Interviewer: What chemical problem does this site on DNA-deoxyinosine glycosylase, from unclassified Bacillota, pose?

Designer: It is mostly loops, rich in serine hydroxyls and backbone groups, with charged residues nearby. A binder that displaces water here must replace the hydrogen bonds that water supplied. Nothing here is measured: the structures and all effects on binding are computed.

Interviewer: The target sequence is: MCDLPPDKSKTSLNHETTSLNPNAPSLNQNTSPLNQNTSPLNQNTSPLNQNAPSLTHPFEPVYDQNSRLLILGSFPSVKSRELGFYYSHPRNRFWRLIADLRGRRLPDSIDEKRRLLLDSGIALWDVCGECEVTASADASIKRVAVNDLAPIFAAAKIEAVFTNGRTAHELYMKHLFSIWGLNAVYLPSTSPANAAMNYDKLKSIWQNELYKLLDSK

The starting minibinder, our first reference, is: MDIFEKRPFVDSDDDGELILLFPDGSIKFIDADQFREKYPGDITFEEFLEKGFENFSEEEYKALVEFQQ

Here is the predicted structure of the unmutated complex.
């Protein structure tokens, strides 16, 4: 049935871990530190392939000056983009989980979801800011450019970073950790496809990692 | 130099679609309904997901990597 092609996973590892020149945080700027010899060239994209169609992260991050922890996903799904907010698929466990951890009712509207986050000291965004179509024969493969977290770190005293899922964790550690200096704590994904993780186990793990910052209020 | 091949990480988006994170940082988006229809394994697709993303066999990783949509 599935006659897989020969092993062609001899992919190049030379694209691993590109060293980025903007290593130091800078206040009130959208760019890396004031190192003027930093080339803006294509840390996350192929040179000269700048005309590829892309998909851009459509939401603003949620944060205010009281945010103390940052939760990052990877990139919003189709349903979330259609519904206009994070984790909007009815089976995603994120909103139920945050509400349960805070002893609050399940939020229904975008405004209620924002209030739950901000009242809890939670900033929310995703690691990926743009997904680009590649020249690959497999159109489902995308290159990723990461978001600039400067607005969040400038506005709030973020004490800890958490990632919802493995993809967010790997991309944060690869591209953002050297810039911002905070380790990201991996959290198992709230996605319904993470079927090995039932709700009680998911909640137990999230609670154990988040409680110090959530309970300090 | 390439005798130690790195596998993609398997993950999911917030809708429950599967994604692969490749070592070069690129991401493959997999339509779970289409993959379910063509899933080649001996176990059900639900049992496949319940294994946990870290526990897939080499053959299962290859099926995800090579799946055409």
């Amino acid at each position: 049935m599935c006659d897989l092609p020969p092993d062609k996973s001899k992919t190049s590892l030379n694209h691993e871990t590109t060293s980025l020149n903007p290593n130091a945080p800078s206040l009130n700027q959208n760019t890396s530190p004031l190192n003027q010899n930093t080339s803006p060239l294509n840390q996350n994209t192929s040179p000269l392939n700048q005309n590829a169609p892309s998909l851009t992260h459509p939401f603003e991050p949620v944060y205010d000056q009281n945010s103390r922890l940052l939760i990052l996903g990877s990139f919003p799904s189709v349903k979330s983009r259609e519904l206009g907010f994070y984790y909007s698929h009815p089976r995603n466990r994120f909103w139920r989980l945050i509400a349960d951890l805070r002893g609050r009712r399940l939020p229904d509207s975008i405004d209620e979801k924002r209030r739950l986050l901000l009242d809890s000291g939670i900033a929310l965004w995703d690691v990926c800011g743009e997904c680009e179509v590649t020249a690959s024969a497999d159109a489902s493969i995308k290159r990723v450019a990461v978001n600039d977290l400067a607005p969040i770190f400038a506005a709030a005293k973020i004490e800890a970073v958490f990632t919802n899922g493995r993809t967010a964790h790997e991309l944060y550690m690869k591209h953002l950790f050297s810039i911002w200096g905070l380790n990201a704590v991996y959290l198992p994904s709230t996605s319904p496809a993470n079927a090995a993780m039932n709700y009680d186990k998911l909640k137990s793990i999230w609670q154990n990692e988040l409680y110090k910052l959530l309970d300090s209020k | 130099m390439d005798i130690f091949e790195k596998r993609p990480f398997v993950d999911s988006d917030d809708d429950g679609e599967l994604i692969l994170l490749f070592p070069d940082g690129s991401i493959k988006f997999i339509d779970a309904d289409q993959f379910r229809e063509k899933y080649p394994g001996d176990i059900t697709f639900e049992e496949f997901l319940e294994k946990g993303f870290e526990n897939f066999s080499e053959e299962e990783y290859k099926a995800l990597v090579e799946f055409q949509q």

The first candidate is K38→Y, in the binder's first helix, where the lysine has no lasting target contact. Is it predicted to stick better?

Designer: No, predicted binding is far worse, and no reliable pose emerges. The contacts don't explain it, though losing a charged helix residue might disturb the binder itself.

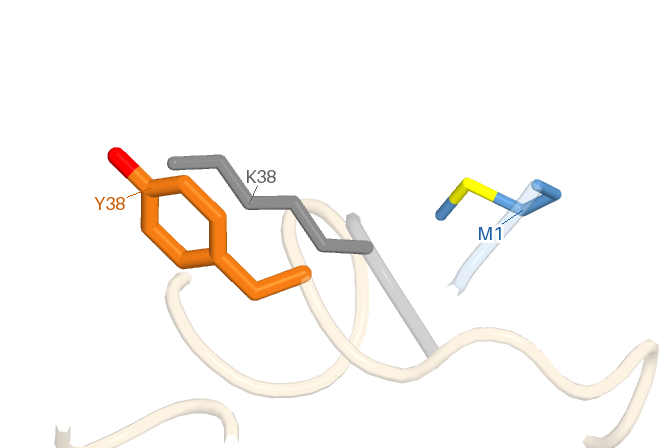
K38→Y overlaid on the reference pose near target M1, with the old side chain gray, the new one orange and target residues blue. Only one of the repeated predictions is pictured each time, with dashes for its possible hydrogen bonds; only those that persist from model to model count as bonds in the text.

Interviewer: Next come F9→H, D14→N, P40→D and L49→Q. F9 rests on target R166 and E170, while D14 hydrogen-bonds to target S77, S80, Y87 and N92. P40 has no steady contact, and L49 grazes the target's A193 loop. What is the predicted consequence for engagement?

Designer: Much weaker engagement, with no dependable pose. Neutralizing D14 could weaken its hydrogen bonds, but the other edits may matter as much.

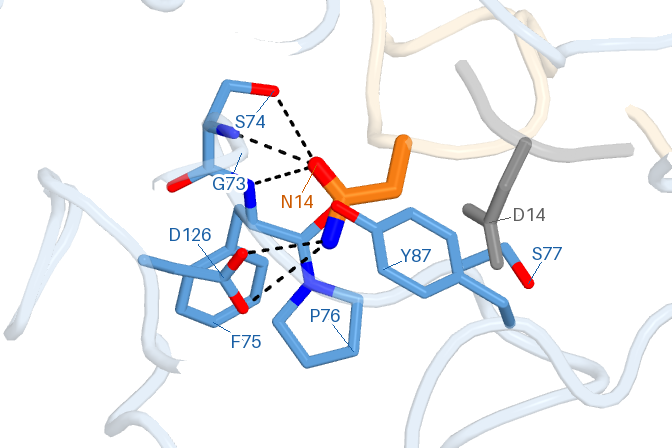
D14→N among target G73 through S77, Y87 and D126.

Interviewer: How does F9→I alone stack up against the reference? That is the first-strand phenylalanine lying against target R166 and E170.

Designer: Ahead in predicted binding, so it becomes the reference. Isoleucine keeps those partners, while binder D14 loses its hydrogen bonds to target S77 and binder D11 stops packing against target R166. The contacts don't account for the gain, but isoleucine's liking for strands may help.

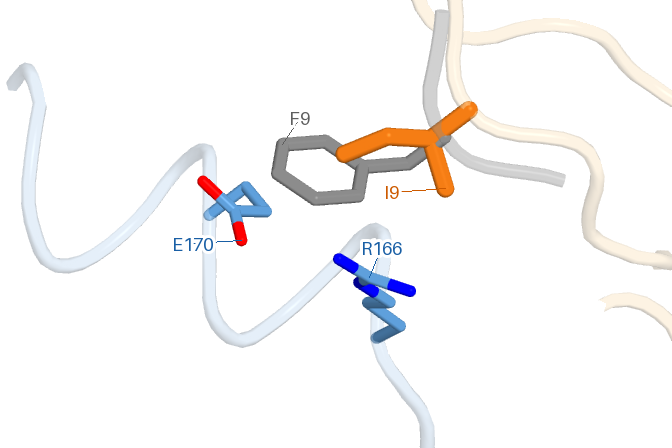
F9→I beside target R166 and E170.

Interviewer: Now I9→M, G25→A, I27→T and E50→Y. I9 meets target R166 and E170, and I27 pairs backbones with target K142 and touches V144. G25 skims target L171 and its surroundings, and E50 skims target A195 and A196. Does modelled binding improve?

Designer: No, it falls sharply, and the complex has no convincing arrangement. Less nonpolar surface at binder position 27 or crowding at 25 could contribute, but neither is isolated.

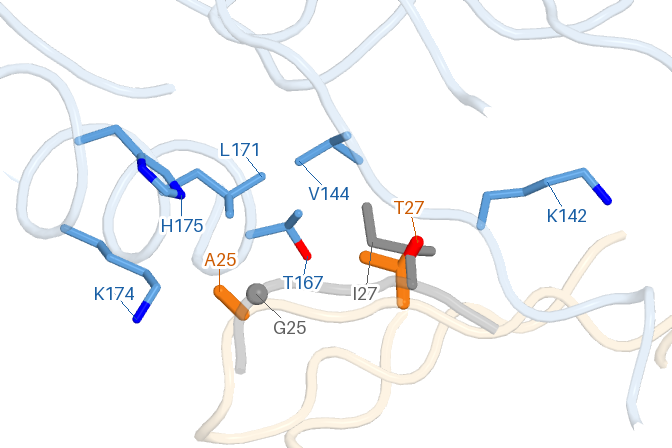
I27→T and G25→A overlaid on the reference pose near target K142, V144, L171 and K174.

Interviewer: Consider S12→G, F29→M, R36→K and E50→K. S12 hydrogen-bonds to target S191, and F29 pairs backbones with target S140 and leans on K142. R36 has no stable contact, and E50 hardly any. What do you expect for engagement?

Designer: Stronger predicted engagement, and all four edits are kept. M29 packs against target A139, G12 only brushes the target's S191 loop, and the lysines contribute little contact. Binder D14 regains its bond to the backbone of target S77, though binder I27 loses its pairing with target K142. Glycine may let the neighboring aspartates settle, but the credit can't be divided.

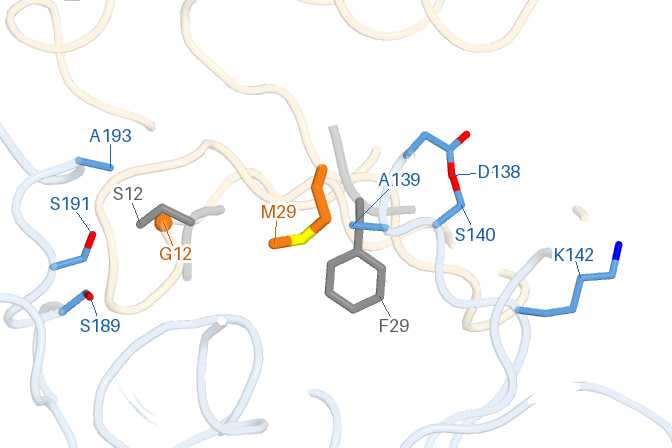
F29→M and S12→G with target A139, S140, K142 and S191.

Interviewer: Where does a candidate with G12→L, D14→G and Q34→N stand? G12 sits lightly by target S191, D14 engages target S77, Y87 and N92, and Q34 grazes target D138.

Designer: Far behind in the predictions. The pose shifts: L12 packs on target A193 and N194, G14 bonds through its backbone to target N92, N164, T190 and S191, and N34 makes no steady contact. The new bonds apparently cannot make up for a displaced binder and a missing carboxylate.

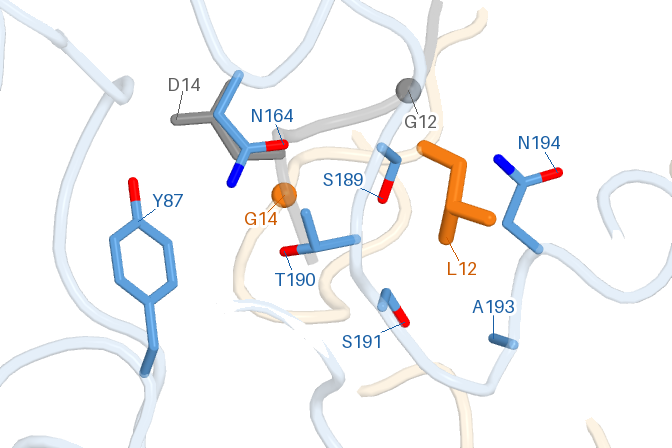
D14→G and G12→L near target Y87, N164, S191 and A193, with the old binder overlaid on the new pose.

Interviewer: Take D13→N, D14→N, K28→N and M29→F. D13's backbone bonds to target S191, and D14 holds target S77, Y87 and N92. K28 brushes target D138 and S140, and M29 touches target A139. Is the binder expected to hold better?

Designer: No, predicted binding is much worse. N13 keeps its backbone bond, N28 packs on target S140, and F29 on target S140 and I141. N14 retains only packing against target Y87. I suspect the amide is a poorer acceptor than a carboxylate there, though it isn't tested alone.

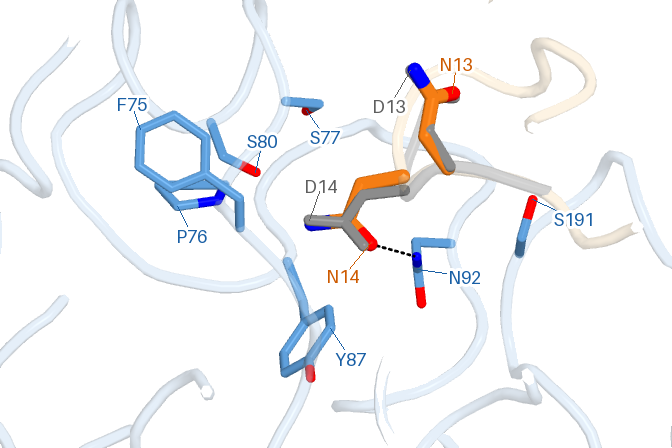
D14→N and D13→N with target S77, Y87, N92 and S191.

Interviewer: What is the forecast for G12→F, P40→L and L49→K? G12 lies by the target's S191 loop, P40 has no regular partner, and L49 rests on target A193.

Designer: Much weaker predicted engagement, without a trustworthy pose. A ring may not fit at binder position 12, and lysine would put charge against an alanine's methyl group. Losing the proline could also matter.

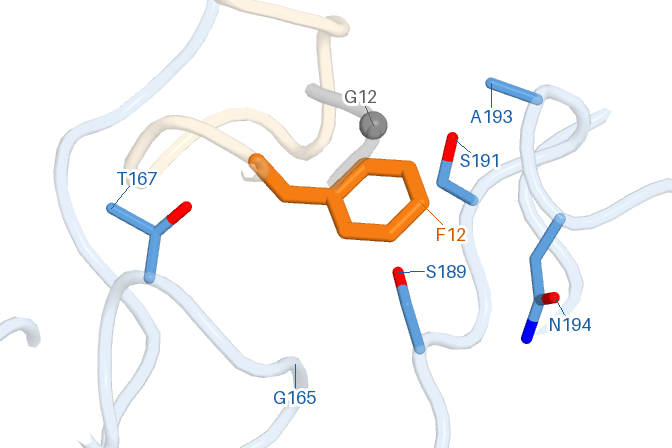
G12→F overlaid on the reference pose near target S189, S191, A193 and N194.

Interviewer: How do D11→N, D24→E, Q34→N and K51→N compare with the reference? D11 bonds to the backbone of target R166 and T167 and to the T167 side chain. D24 has no lasting contact, Q34 grazes target D138, and K51 grazes target A196.

Designer: Well behind on computed binding, with no settled pose. D11 appears to cap the start of a target helix, where free backbone NH groups favor a negative charge. That makes its loss the likeliest cause, though not a proven one.

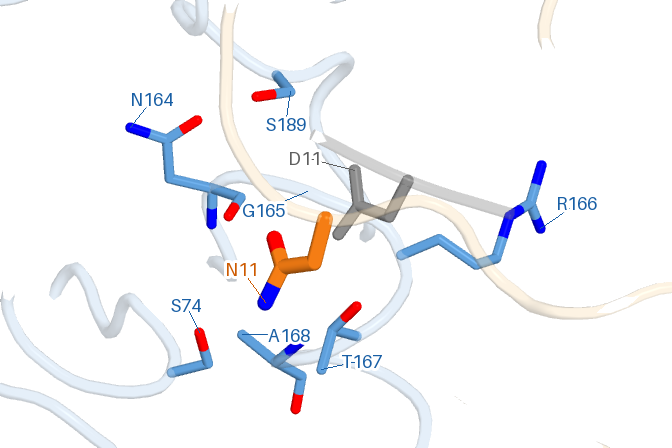
D11→N overlaid on the reference pose near target G165, R166 and T167.

Interviewer: Does K38→R, at that helix lysine with no steady partner, help predicted binding?

Designer: No, it stays roughly where it was, so the reference keeps lysine. Arginine forms a salt bridge with target D138, but an exposed ion pair may barely repay the cost of shedding water. Set beside tyrosine, this suggests the position prefers positive charge.

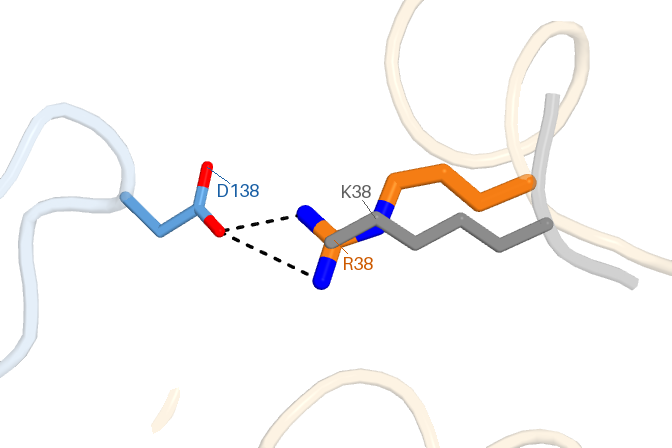
K38→R with target D138.

Interviewer: Predict the effect of G16→T. This glycine in the binder's second strand just brushes target S191, P192 and A193.

Designer: Engagement is predicted to be far weaker, and no credible pose remains. This edit is isolated, so the glycine matters despite its slight contact. A branched side chain may crowd the target loop or strain the binder's backbone.

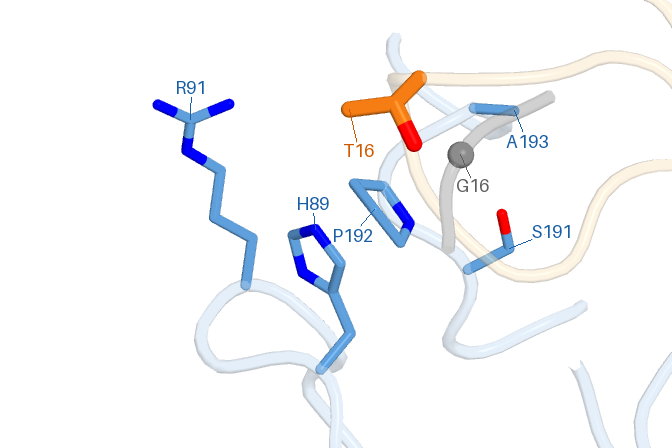
G16→T overlaid on the reference pose near target R91, S191, P192 and A193.

Interviewer: How does a candidate with E17→M, I19→S and F53→R rank? E17 skims target A193, I19 skims target T167, and F53 packs against target A193 and N194.

Designer: Far below the reference in predicted binding. M17 adds little, and R53 has no steady contact. S19 bonds to target T167, but binder D11 loses its bond to that residue. Binder L49 also leaves target A193, and binder E54's salt bridge with target R166 breaks. Lost nonpolar cover plausibly outweighs the new hydrogen bond.

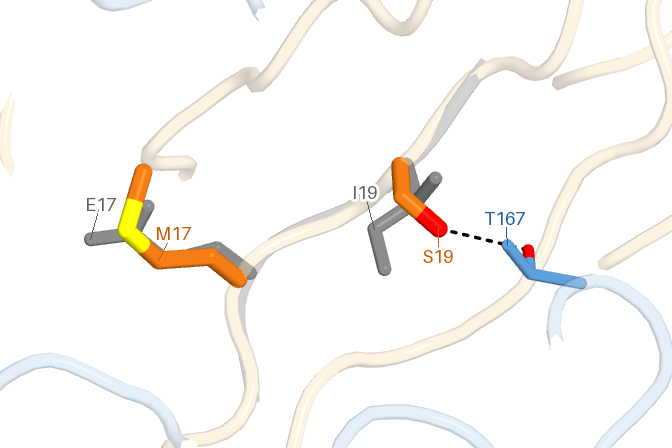
I19→S and E17→M with target T167.

Interviewer: Then I9→L, G12→T, L21→E and F53→Y. I9 touches target R166 and E170, G12 brushes target S191, L21 lies on target T167 and E170, and F53 covers target A193 and N194. Is modelled binding any better?

Designer: No, it is much worse, with no reliable placement. E21 could repel target E170, and T12 could crowd the target loop, but the effects are entangled.

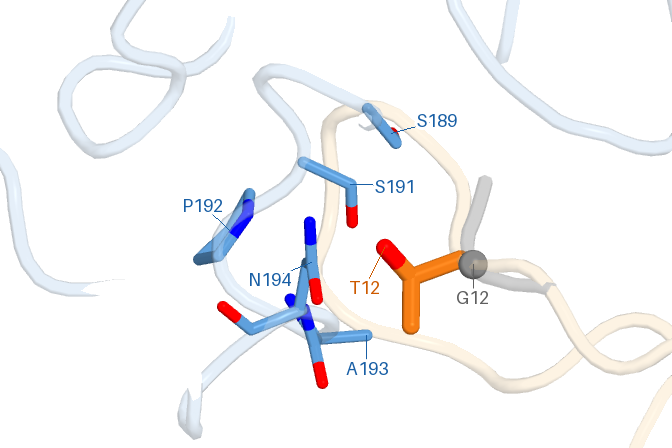
G12→T overlaid on the reference pose near target S189, S191 and A193.

Interviewer: What should D14→E, S26→E and Q34→T do to engagement? D14 contacts target S77, Y87 and N92, S26 grazes target I141 and K142, and Q34 grazes target D138.

Designer: Strengthen it, the predictions say, so this is the new reference. The pose shifts, and E14 adds hydrogen bonds to the target's S77 and S80 hydroxyls and packing on P76, despite the like charge of target D126 nearby. E26 bonds to target S140 and forms a salt bridge with K142, while T34 has no steady contact. Glutamate's reach may help at both sites, though neither is isolated.

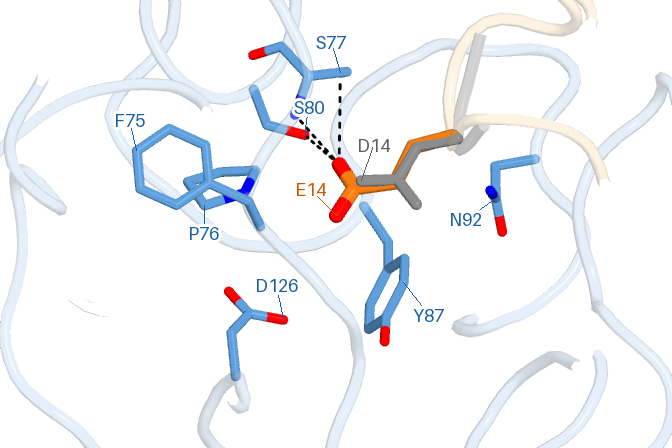
D14→E among target P76, S77, S80, Y87, N92 and D126.

Interviewer: How does L21→K stack up? The leucine, on the binder's second strand, lies against target E170.

Designer: Far behind in predicted binding, with no clear pose. An opposite charge beside target E170 isn't enough, and glutamate here also belongs to a poorly ranked candidate. I infer that leucine's nonpolar bulk matters, for the interface or the binder's fold.

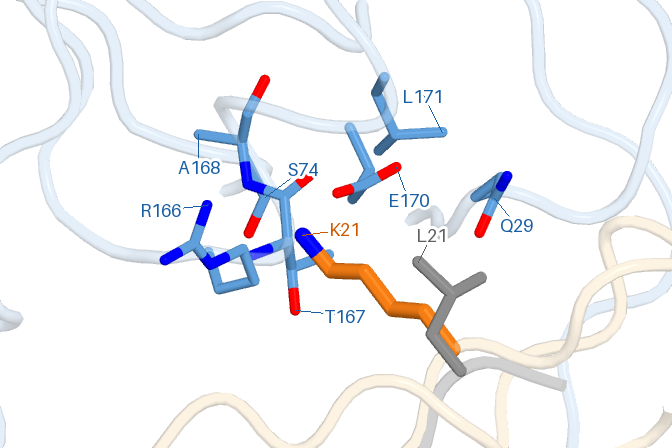
L21→K overlaid on the reference pose near target T167, E170 and L171.

Interviewer: Are D13→M, E26→W and K51→R predicted to tighten binding? D13's backbone bonds to target S191, E26 engages target S140 and K142, and K51 barely reaches target A196.

Designer: No, computed binding drops steeply and the pose becomes uncertain. Tryptophan cannot keep the salt bridge, and methionine removes charge from the binder's acidic stretch. Either could be responsible.

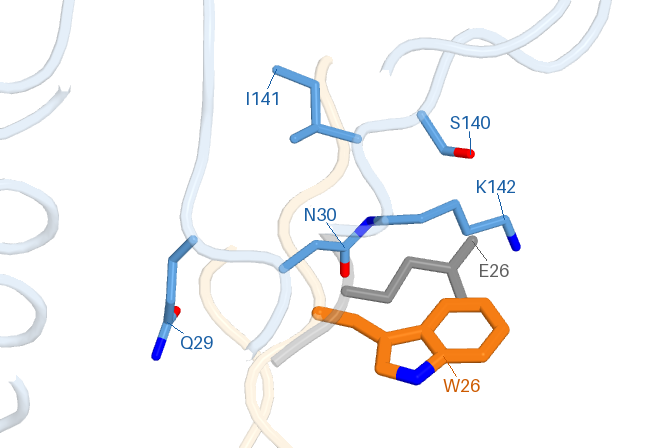
E26→W overlaid on the reference pose near target S140, I141 and K142.

Interviewer: Which design comes out best overall?

Designer: The one carrying F9→I, S12→G, D14→E, S26→E, F29→M, Q34→T, R36→K and E50→K. Its predicted binding is far better than the start's, and its interface is modelled with confidence.

Its sequence is: MDIFEKRPIVDGDEDGELILLFPDGEIKMIDADTFKEKYPGDITFEEFLKKGFENFSEEEYKALVEFQQ

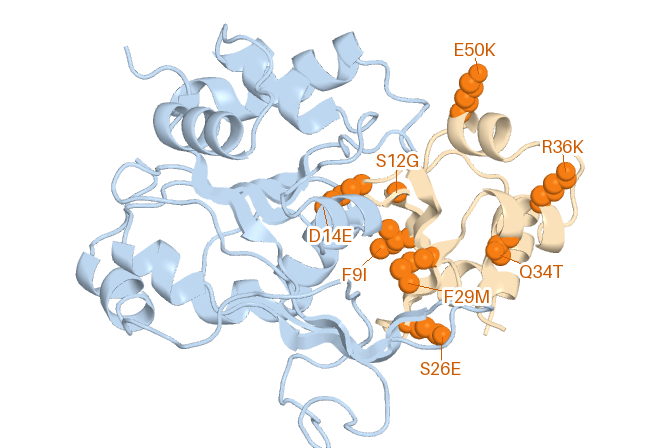
The final complex, with the target pale blue, the binder pale orange and side chains that differ from the start as orange spheres.

Interviewer: So what does this target want from a binder?

Designer: The predictions favor carboxylates facing its backbone NH groups and hydroxyls: binder D11 at target R166 and T167, and binder E14 and D15 around target S77. They favor nonpolar packing alongside, with binder I9 and L21 by target E170, and binder L49 and F53 over target A193. Binder I27 and M29 pair backbones with the target's A139 to I141 stretch, while binder E26, K38 and E54 form salt bridges with target K142, D138 and R166.

The clearest things to avoid on the binder are threonine at 16, lysine at 21 and tyrosine at 38. Less certainly, since those edits come in groups, the predictions favor keeping position 12 tiny and the acidic residues charged.